A methionine on a strand of ribonuclease H from Dialister sits among the nonpolar side chains of the site where this 87-residue helical minibinder is modelled.

Target sequence: MQRKNFKTSAKKKYYIVKKGKNPGVYYNWPDCQKQVQGFPGAVYKGFVTREEAEAWYGKPVKEASHAPVLAPKKEIPDIRKQEVLYPPHIHPLDNSILSYNGVSMALSLPEELTIYTDGSCLVNPDGPGGFAAVFLSCEGKELLTLTGGEPSSTNNRMELRAAYEALKLADDGTVHTISFHTDSKYLQQAFTKGWVEKWKKNGWKTVQGTPVLNRDLWTAIDGFMERHRILFQWVKGHVGTRYNELCDRLAKEEAKDHR

Starting binder: MKREEARKAYREYHKFVRKNPNASFEEKLKKAEEIWKKILKGNEEDRELMMEVKDEIIKNFDKMSDAKKDYLIRLLIAFAVALKRQR

The predicted pose of the binder on its target:
């Protein structure tokens, strides 16, 4: 097999200064450079991995963090390639998350998020389906809604699509702390009854050896959970009724648009 | 601009894309332009700004994935909504 070799230019993420202006651990070259440039007898070295840096330093090294490396542990599947005709759409509600820098536009989401999701089909199985998510700041400010659908799906798949699409949008290169609210028993049971943990160990297969239903969505959702601090909220709080109802309404309206 | 009015604008674009799966990005952009011109009716300064932002973003479309292009077209509509809300 011909290897396409990006690894020969792997970016160093750790810099250890043993002798310099301020010895210690640095996470980019400019910060390291400030410590060694102009310092006689400086001793320093850069590394790709934390393990290599620790071996040379002889002391614990904290993971490169605060925007923890979305180091590619594994690629998270983009299931939208299967959904090319029906992309989700984003409805910004708050101007502060929109930015334009004179070259391009972007969304800028706060580190702490509250997300409500819902998904359903008008006919289950094999009827038009819709999903929705509402993003809030930790102060309760409505930031955006996200909606989408497909002409033929299941309630369970639409619940998973809601979670997947919300988490994919949130996966923006920084670690988020997410309070994740859903009424989906399917999602709840997968985590509370240990289905996901078992599936991870057995290669995402049923007892008969076939792929688990919705494996594409489950593997992607699990990948996002490894990148972020996600707390699922299975029990409705006082505020949750309003946003659960909003998501339900949006998801059903979207499903009708896919008839 | 109220939330429901903005949502209707976003849904108009989404319905166009769904009904026209083979539409080019030029066609999608023209549809988005129709939408933001309605949002900014009577405000030629904001309409001119939208055209300037659009022209700058599309300079690099040939270097973008289809998903990125679609994302940015949707954000252009969102930007027009934001301009309207500031009035």
């Amino acid at each position: 097999m011909q290897r396409k070799n990006f690894k020969t230019s792997a970016k160093k993420k750790y810099y250890i200064v043993k002798k310099g202006k301020n010895p210690g651990v640095y996470y980019n070259w400019p910060d390291c450079q400030k410590q060694v440039q102009g310092f006689p007898g400086a001793v320093y070295k850069g590394f790709v991995t934390r393990e290599e840096a620790e071996a040379w330093y002889g002391k614990p090294v904290k993971e490169a963090s605060h925007a923890p490396v979305l180091a590619p542990k594994k690629e998270i599947p983009d299931i939208r390639k299967q959904e090319v005709l029906y992309p989700p759409h984003i409805h910004p509600l708050d101007n502060s998350i929109l930015s334009y820098n004179g070259v391009s536009m972007a969304l800028s989401l706060p580190e702490e998020l509250t997300i409500y999701t819902d998904g359903s089909c008008l006919v289950n199985p094999d009827g038009p389906g819709g999903f929705a998510a509402v993003f809030l700041s930790c102060e309760g400010k409505e930031l955006l809604t996200l909606t989408g659908g497909e002409p033929s799906s299941t309630n369970n798949r639409m619940e998973l699509r809601a979670a997947y699409e919300a988490l994919k949008l949130a996966d923006d290169g920084t670690v988020h702390t997410i309070s994740f609210h859903t009424d989906s028993k399917y999602l709840q049971q997968a985590f509370t009854k240990g289905w996901v943990e078992k599936w991870k160990k057995n290669g995402w297969k049923t007892v008969q050896g076939t792929p688990v239903l919705n494996r594409d969505l489950w593997t992607a959702i699990d990948g996002f959970m490894e990148r972020h601090r996600i707390l699922f909220q299975w029990v409705k709080g006082h505020v949750g009724t309003r946003y659960n109802e909003l998501c339900d309404r949006l998801a059903k309206e979207e499903a009708k648009d896919h008839r | 601009m109220k939330r429901e009015e903005a949502r209707k604008a976003y849904r108009e674009y989404h319905k166009f894309v769904r009904k026209n799966p083979n539409a080019s990005f030029e066609e999608k952009l023209k549809k988005a332009e129709e939408i933001w011109k309605k949002i900014l009716k009577g405000n030629e300064e904001d309409r001119e700004l939208m055209m300037e932002v659009k022209d700058e973003i599309i300079k690099n479309f040939d270097k973008m994935s289809d998903a990125k292009k679609d994302y940015l077209i949707r954000l252009l509509i969102a930007f027009a909504v934001a301009l309207k809300r500031q009035r």

That methionine, target M105, meets binder helices 3 and 4, while helix 1 faces target H89 and an acidic helix bearing E253, E254 and D257. All structures and binding outcomes here are computed predictions, not measurements. Each round mutates the current lead, the best design so far.

## Round 1

What does Y10->F/R11->E/R18->V do in binder helix 1?

Result: It is predicted to impair binding. Binder Y10 loses the hydroxyl that probably makes its hydrogen bond to the target P92 backbone, and valine is much shorter than R18, which reached target Y86, D257 and H258. Glutamate replaces an arginine salt-bridged to target E253 and D257, inviting repulsion. The variant has no reliable pose, and no single mutation can be blamed.

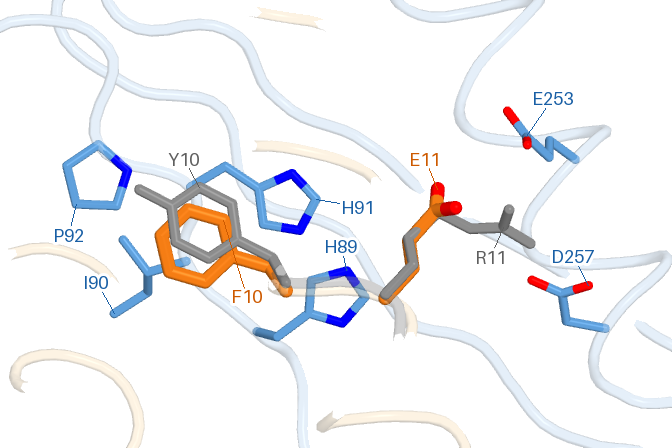
Y10->F/R11->E overlaid on the earlier pose near target P92, E253 and D257, with old side chains gray, new ones orange and target residues blue. Here and below, any dashes link polar atoms that lie close in one sampled model; some don't hold up in repeat predictions, and the text doesn't count them.

## Round 2

How does R11->K, which keeps the positive charge, compare?

Result: Predicted binding is about the same. The lysine only grazes target H89 and gives up the salt bridges to E253 and D257, suggesting that these are dispensable here. The current lead stays.

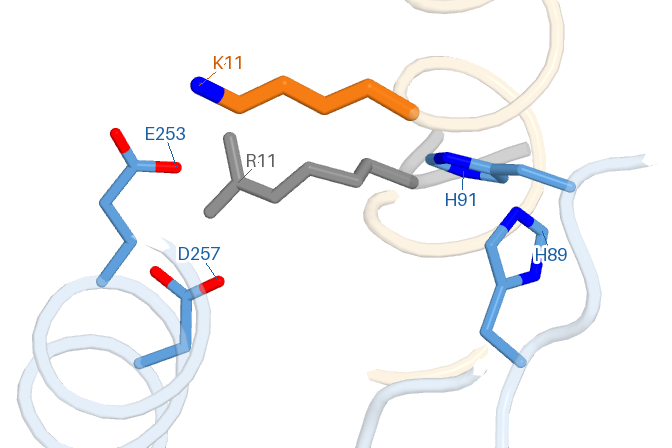
R11->K beside target H89, E253 and D257.

## Round 3

What follows from L75->E in helix 4?

Result: This mutation is predicted to impair binding severely. Binder L75 rested against target strand residues M105, A106 and L107, and the variant cannot be placed with confidence. Burying a charge against this nonpolar patch probably costs glutamate its water without supplying a partner.

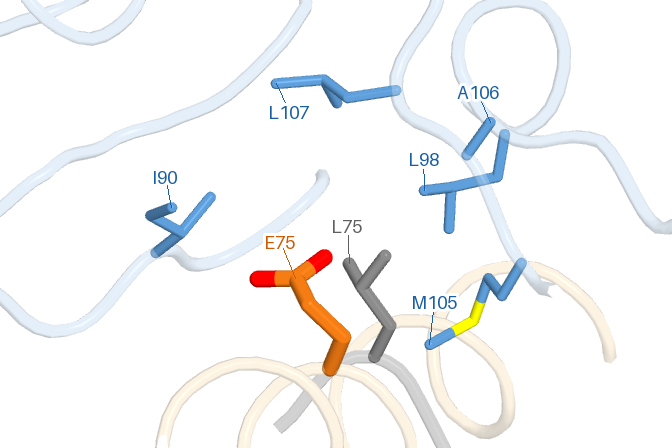
L75->E with target M105, A106 and L107.

## Round 4

How does the binder fare with K15->T/L75->F/R85->P?

Result: A large loss of binding is predicted. Binder K15 only brushed target D257, whereas L75 lay against the M105 strand and R85 hydrogen-bonded to the target L93 backbone. No dependable pose emerges. Phenylalanine may crowd the strand and proline may distort helix 4, but their effects are not separated.

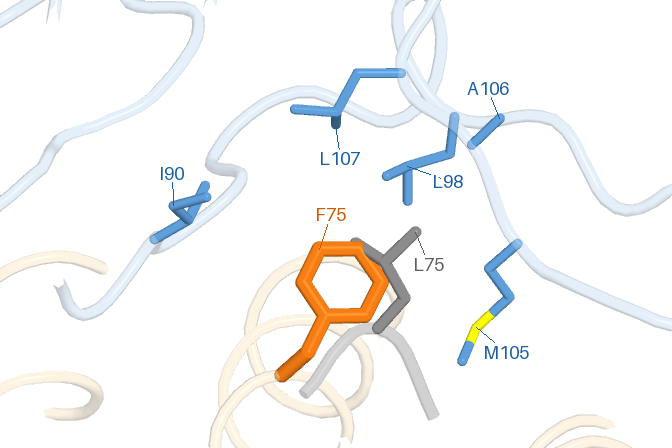
L75->F among target I90, L98, M105 and L107.

## Round 5

What is the effect of R11->M/I57->Y/A82->L?

Result: Together they are predicted to impair binding greatly. Methionine cannot form binder R11's salt bridges, though round 2 suggests that loss is tolerable. Binder I57 touched target M105 and A82 touched target N95, so extra bulk at either spot may be the problem. The new contacts are uncertain.

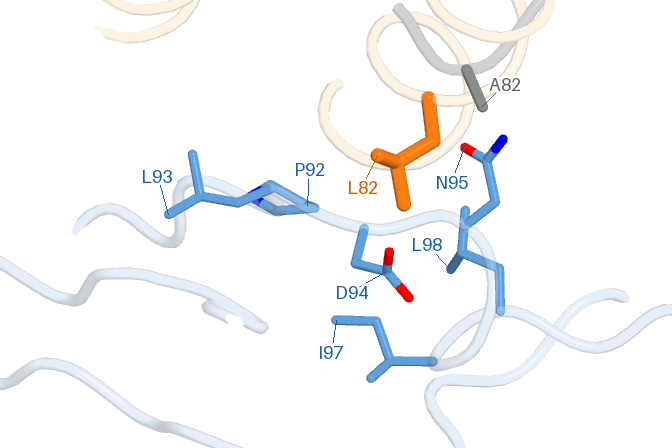
A82->L near target P92, N95 and L98.

## Round 6

Where does Y10->L/H14->E/E56->Y leave the design?

Result: Modelled binding is much weaker, with no settled pose. Binder Y10 lay against target H91 and P92, H14 hydrogen-bonded to target H89 and E254, and E56 met target V103. Leucine lacks tyrosine's reach and hydroxyl, and glutamate could be repelled by E254, but any of these mutations may contribute.

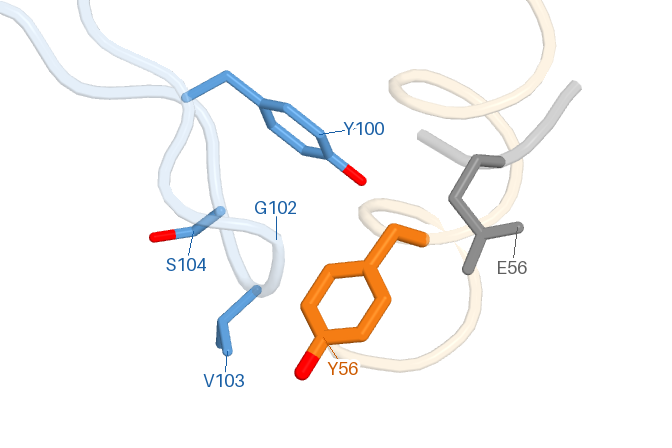
E56->Y beside target Y100, G102 and V103.

## Round 7

Does shortening a side chain with R18->S matter?

Result: It is predicted to leave binding essentially unchanged. Binder R18 contacted target Y86 and H258 and hydrogen-bonded to the D257 backbone, while serine finds no lasting partner. Those contacts seem to add little, and the mutation is not kept.

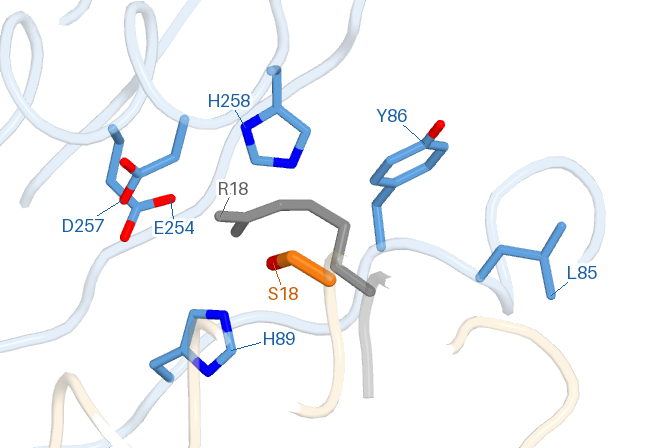
R18->S with target Y86, D257 and H258.

## Round 8

What happens with the pairing Y10->L/L75->F?

Result: The pair is predicted to impair binding sharply. It alters both binder Y10's contact with target P92 and L75's fit against the M105 strand, and no trustworthy pose remains. Each mutation appeared in an earlier losing set, suggesting that shape matters at one or both positions, but neither is tested alone.

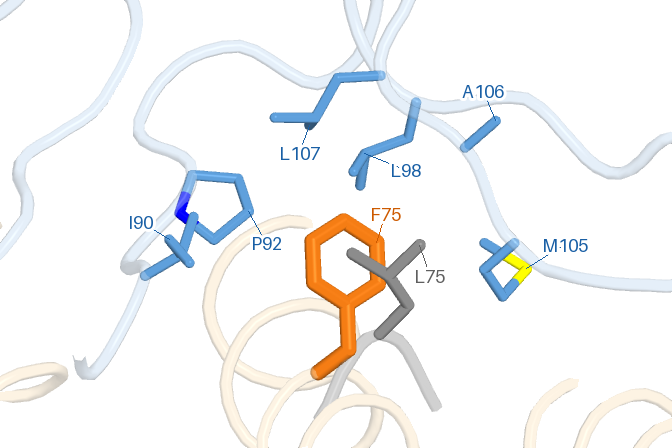
L75->F near target P92, L98, M105 and A106.

## Round 9

How does helix 4 respond to R74->E/Q86->F?

Result: Computed binding holds about level. Binder position 74 trades contact with target H89 for a salt bridge to R80 and contact with P87. Binder F86 covers target P92 through N95, where glutamine only skimmed N95. The pose shifts and binder R7 loses its salt bridge to target E253, perhaps offsetting the gains. Neither mutation is kept.

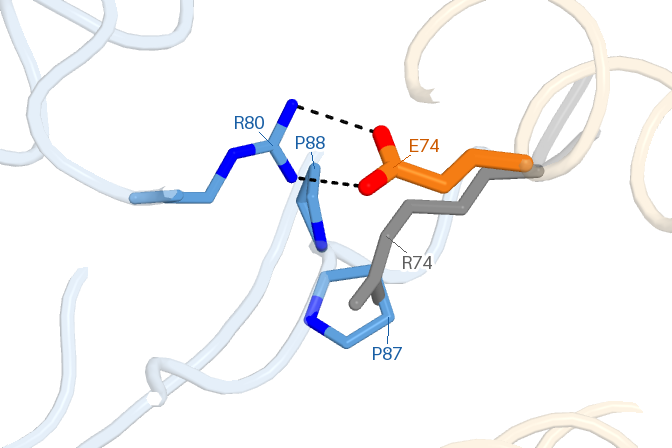
R74->E near target R80, P87 and P88, with the old binder overlaid on the new pose.

## Round 10

What comes of replacing two alanines, A78->L/A82->G?

Result: The prediction is heavily impaired binding, without a credible pose. Binder A78 nestled against target P92 and L98, and A82 against N95. Leucine may not fit that space, while glycine removes a contacting methyl group and tends to loosen helices. The starting design remains the current lead.

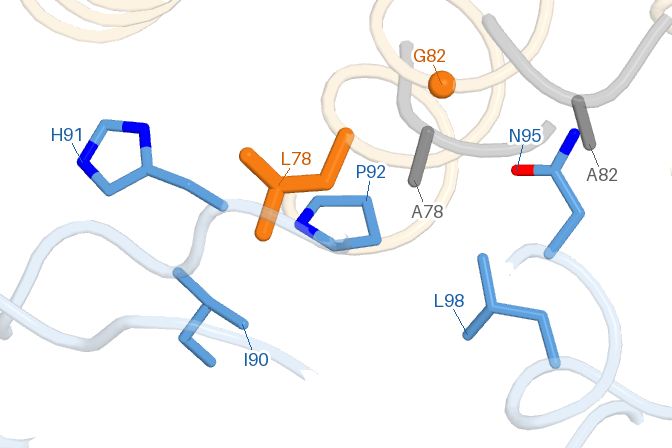
A78->L/A82->G with target P92, N95 and L98.

## Round 11

What does one added carbon, V81->I, do?

Result: It is predicted to improve binding, and this variant becomes the current lead. Neither side chain contacts the target consistently in this comparison, so contacts do not explain the gain. Isoleucine's greater preference for helices is one possible reason.

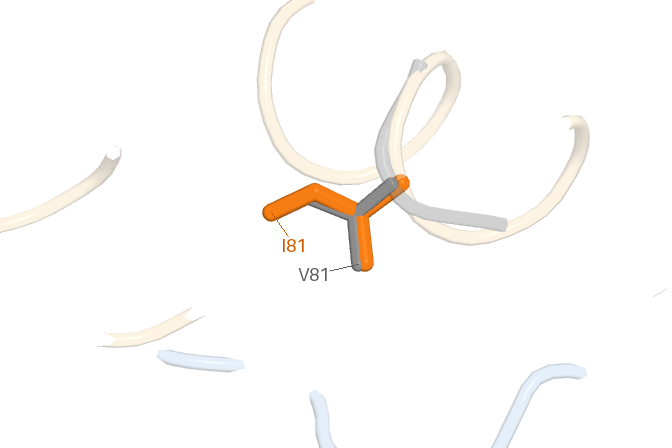
V81->I, with no target residue near enough to draw.

## Round 12

With I81 in place, how does D70->N/R85->S fare?

Result: The pair is predicted to improve binding greatly and is carried forward. Binder N70 lightly touches target V84, where aspartate had no stable contact. Binder S85 gives up arginine's hydrogen bond to the target L93 backbone and just reaches N95.

The binder also shifts: its R3 meets target L250 and its R7 forms salt bridges with E254 and D257, while its Y10 stops leaning on target H91 and P92, and its H14 on H89. The gain may come from this repositioning, but neither mutation can be credited alone.

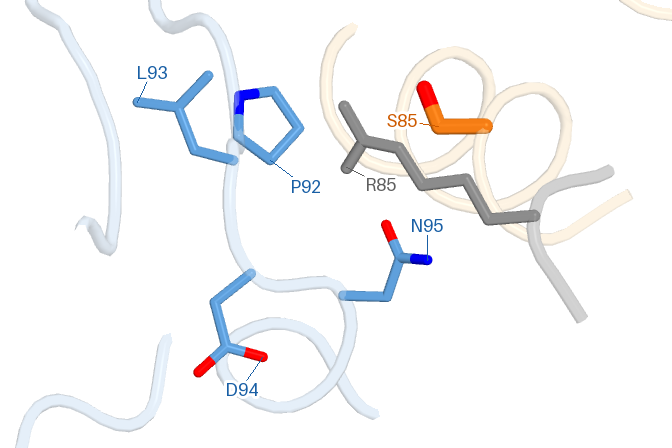
R85->S beside target L93, D94 and N95.

## Round 13

What does an acidic side chain, H14->D, change?

Result: Predicted binding scarcely moves, and the current lead stands. Aspartate keeps histidine's contact with target P87 and adds a hydrogen bond to H89. Meanwhile binder L75 loses touch with target L107, which may cancel any benefit.

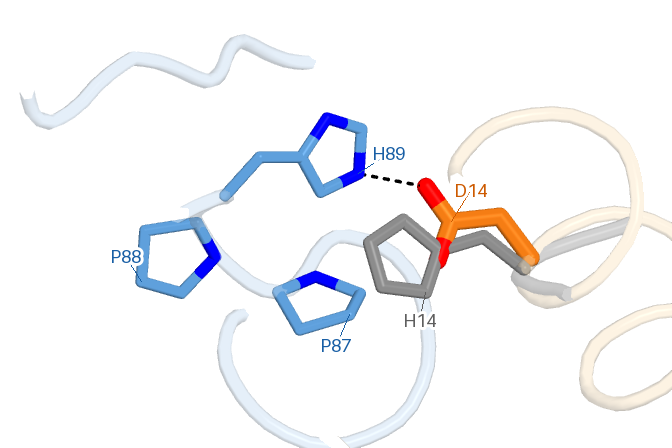
H14->D with target P87, P88 and H89.

## Round 14

How does the same mutation fare within H14->D/A67->G/R74->M?

Result: This combination is predicted to improve binding and becomes the current lead. Binder position 14 exchanges contact with target P87 for a hydrogen bond to H89. The backbone of binder G67 hydrogen-bonds to target D78, where alanine had no regular partner, and M74 keeps arginine's contact with P87 without the charge.

Elsewhere, binder Y13, V17 and R18 gain contacts with target P87, L85 and H258, respectively, while binder R7, E52 and Y71 lose a salt bridge to E254, a hydrogen bond to Y100 and contact with L169. Since H14->D alone was neutral, the gain probably needs at least one of the other mutations.

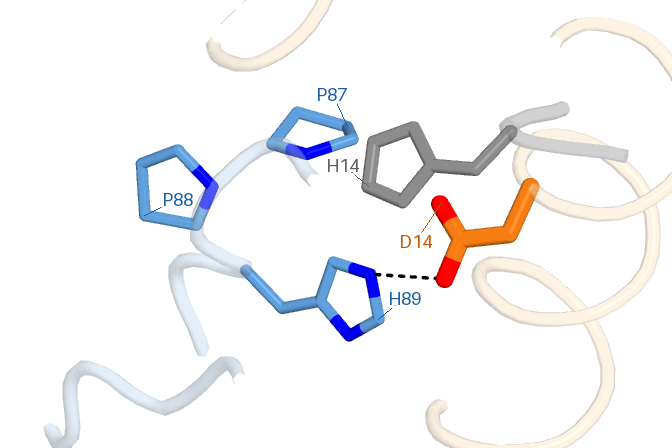
H14->D near target P87 and H89.

## What this target wants

The best design carries H14->D/A67->G/D70->N/R74->M/V81->I/R85->S. Its interface is confidently modelled, and it is predicted to bind far better than the start.

Final binder: MKREEARKAYREYDKFVRKNPNASFEEKLKKAEEIWKKILKGNEEDRELMMEVKDEIIKNFDKMSDGKKNYLIMLLIAFAIALKSQR

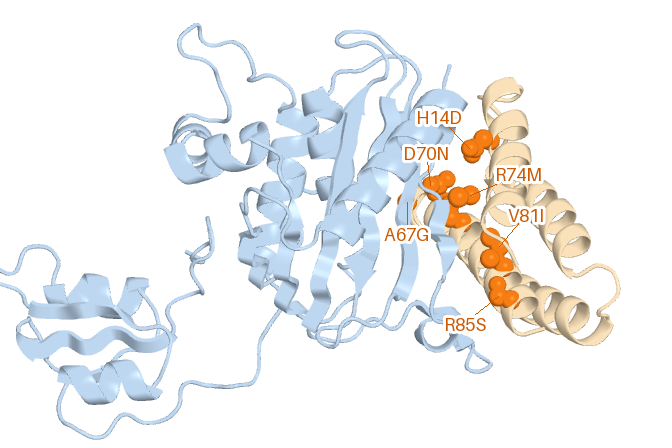
The final complex, with the target pale blue, the binder pale orange and side chains that differ from the start as orange spheres.

The predictions favor a nonpolar face on binder helix 4: L75 and F79 against target L98 and M105, small alanines at 78 and 82 beside target I90, P92 and N95, and isoleucine at 81, which ends up against P92. Binder V53 extends this face to target Y100.

On helix 1, they favor tyrosine at 10, hydrogen-bonded to the target backbone, and a partner for target H89 at 14. Binder R3, R7 and R11 complement target E253 and D257, although the salt bridges at 11 appeared dispensable in the starting design. Glycine at 67 and uncharged residues at 70, 74 and 85 are favored as parts of combinations.

The predictions argue most directly against glutamate at binder position 75. From combined mutations only, they also disfavor extra bulk at 57, 75, 78 or 82, glycine at 82, proline at 85, replacing Y10 and reversing the charge at 11.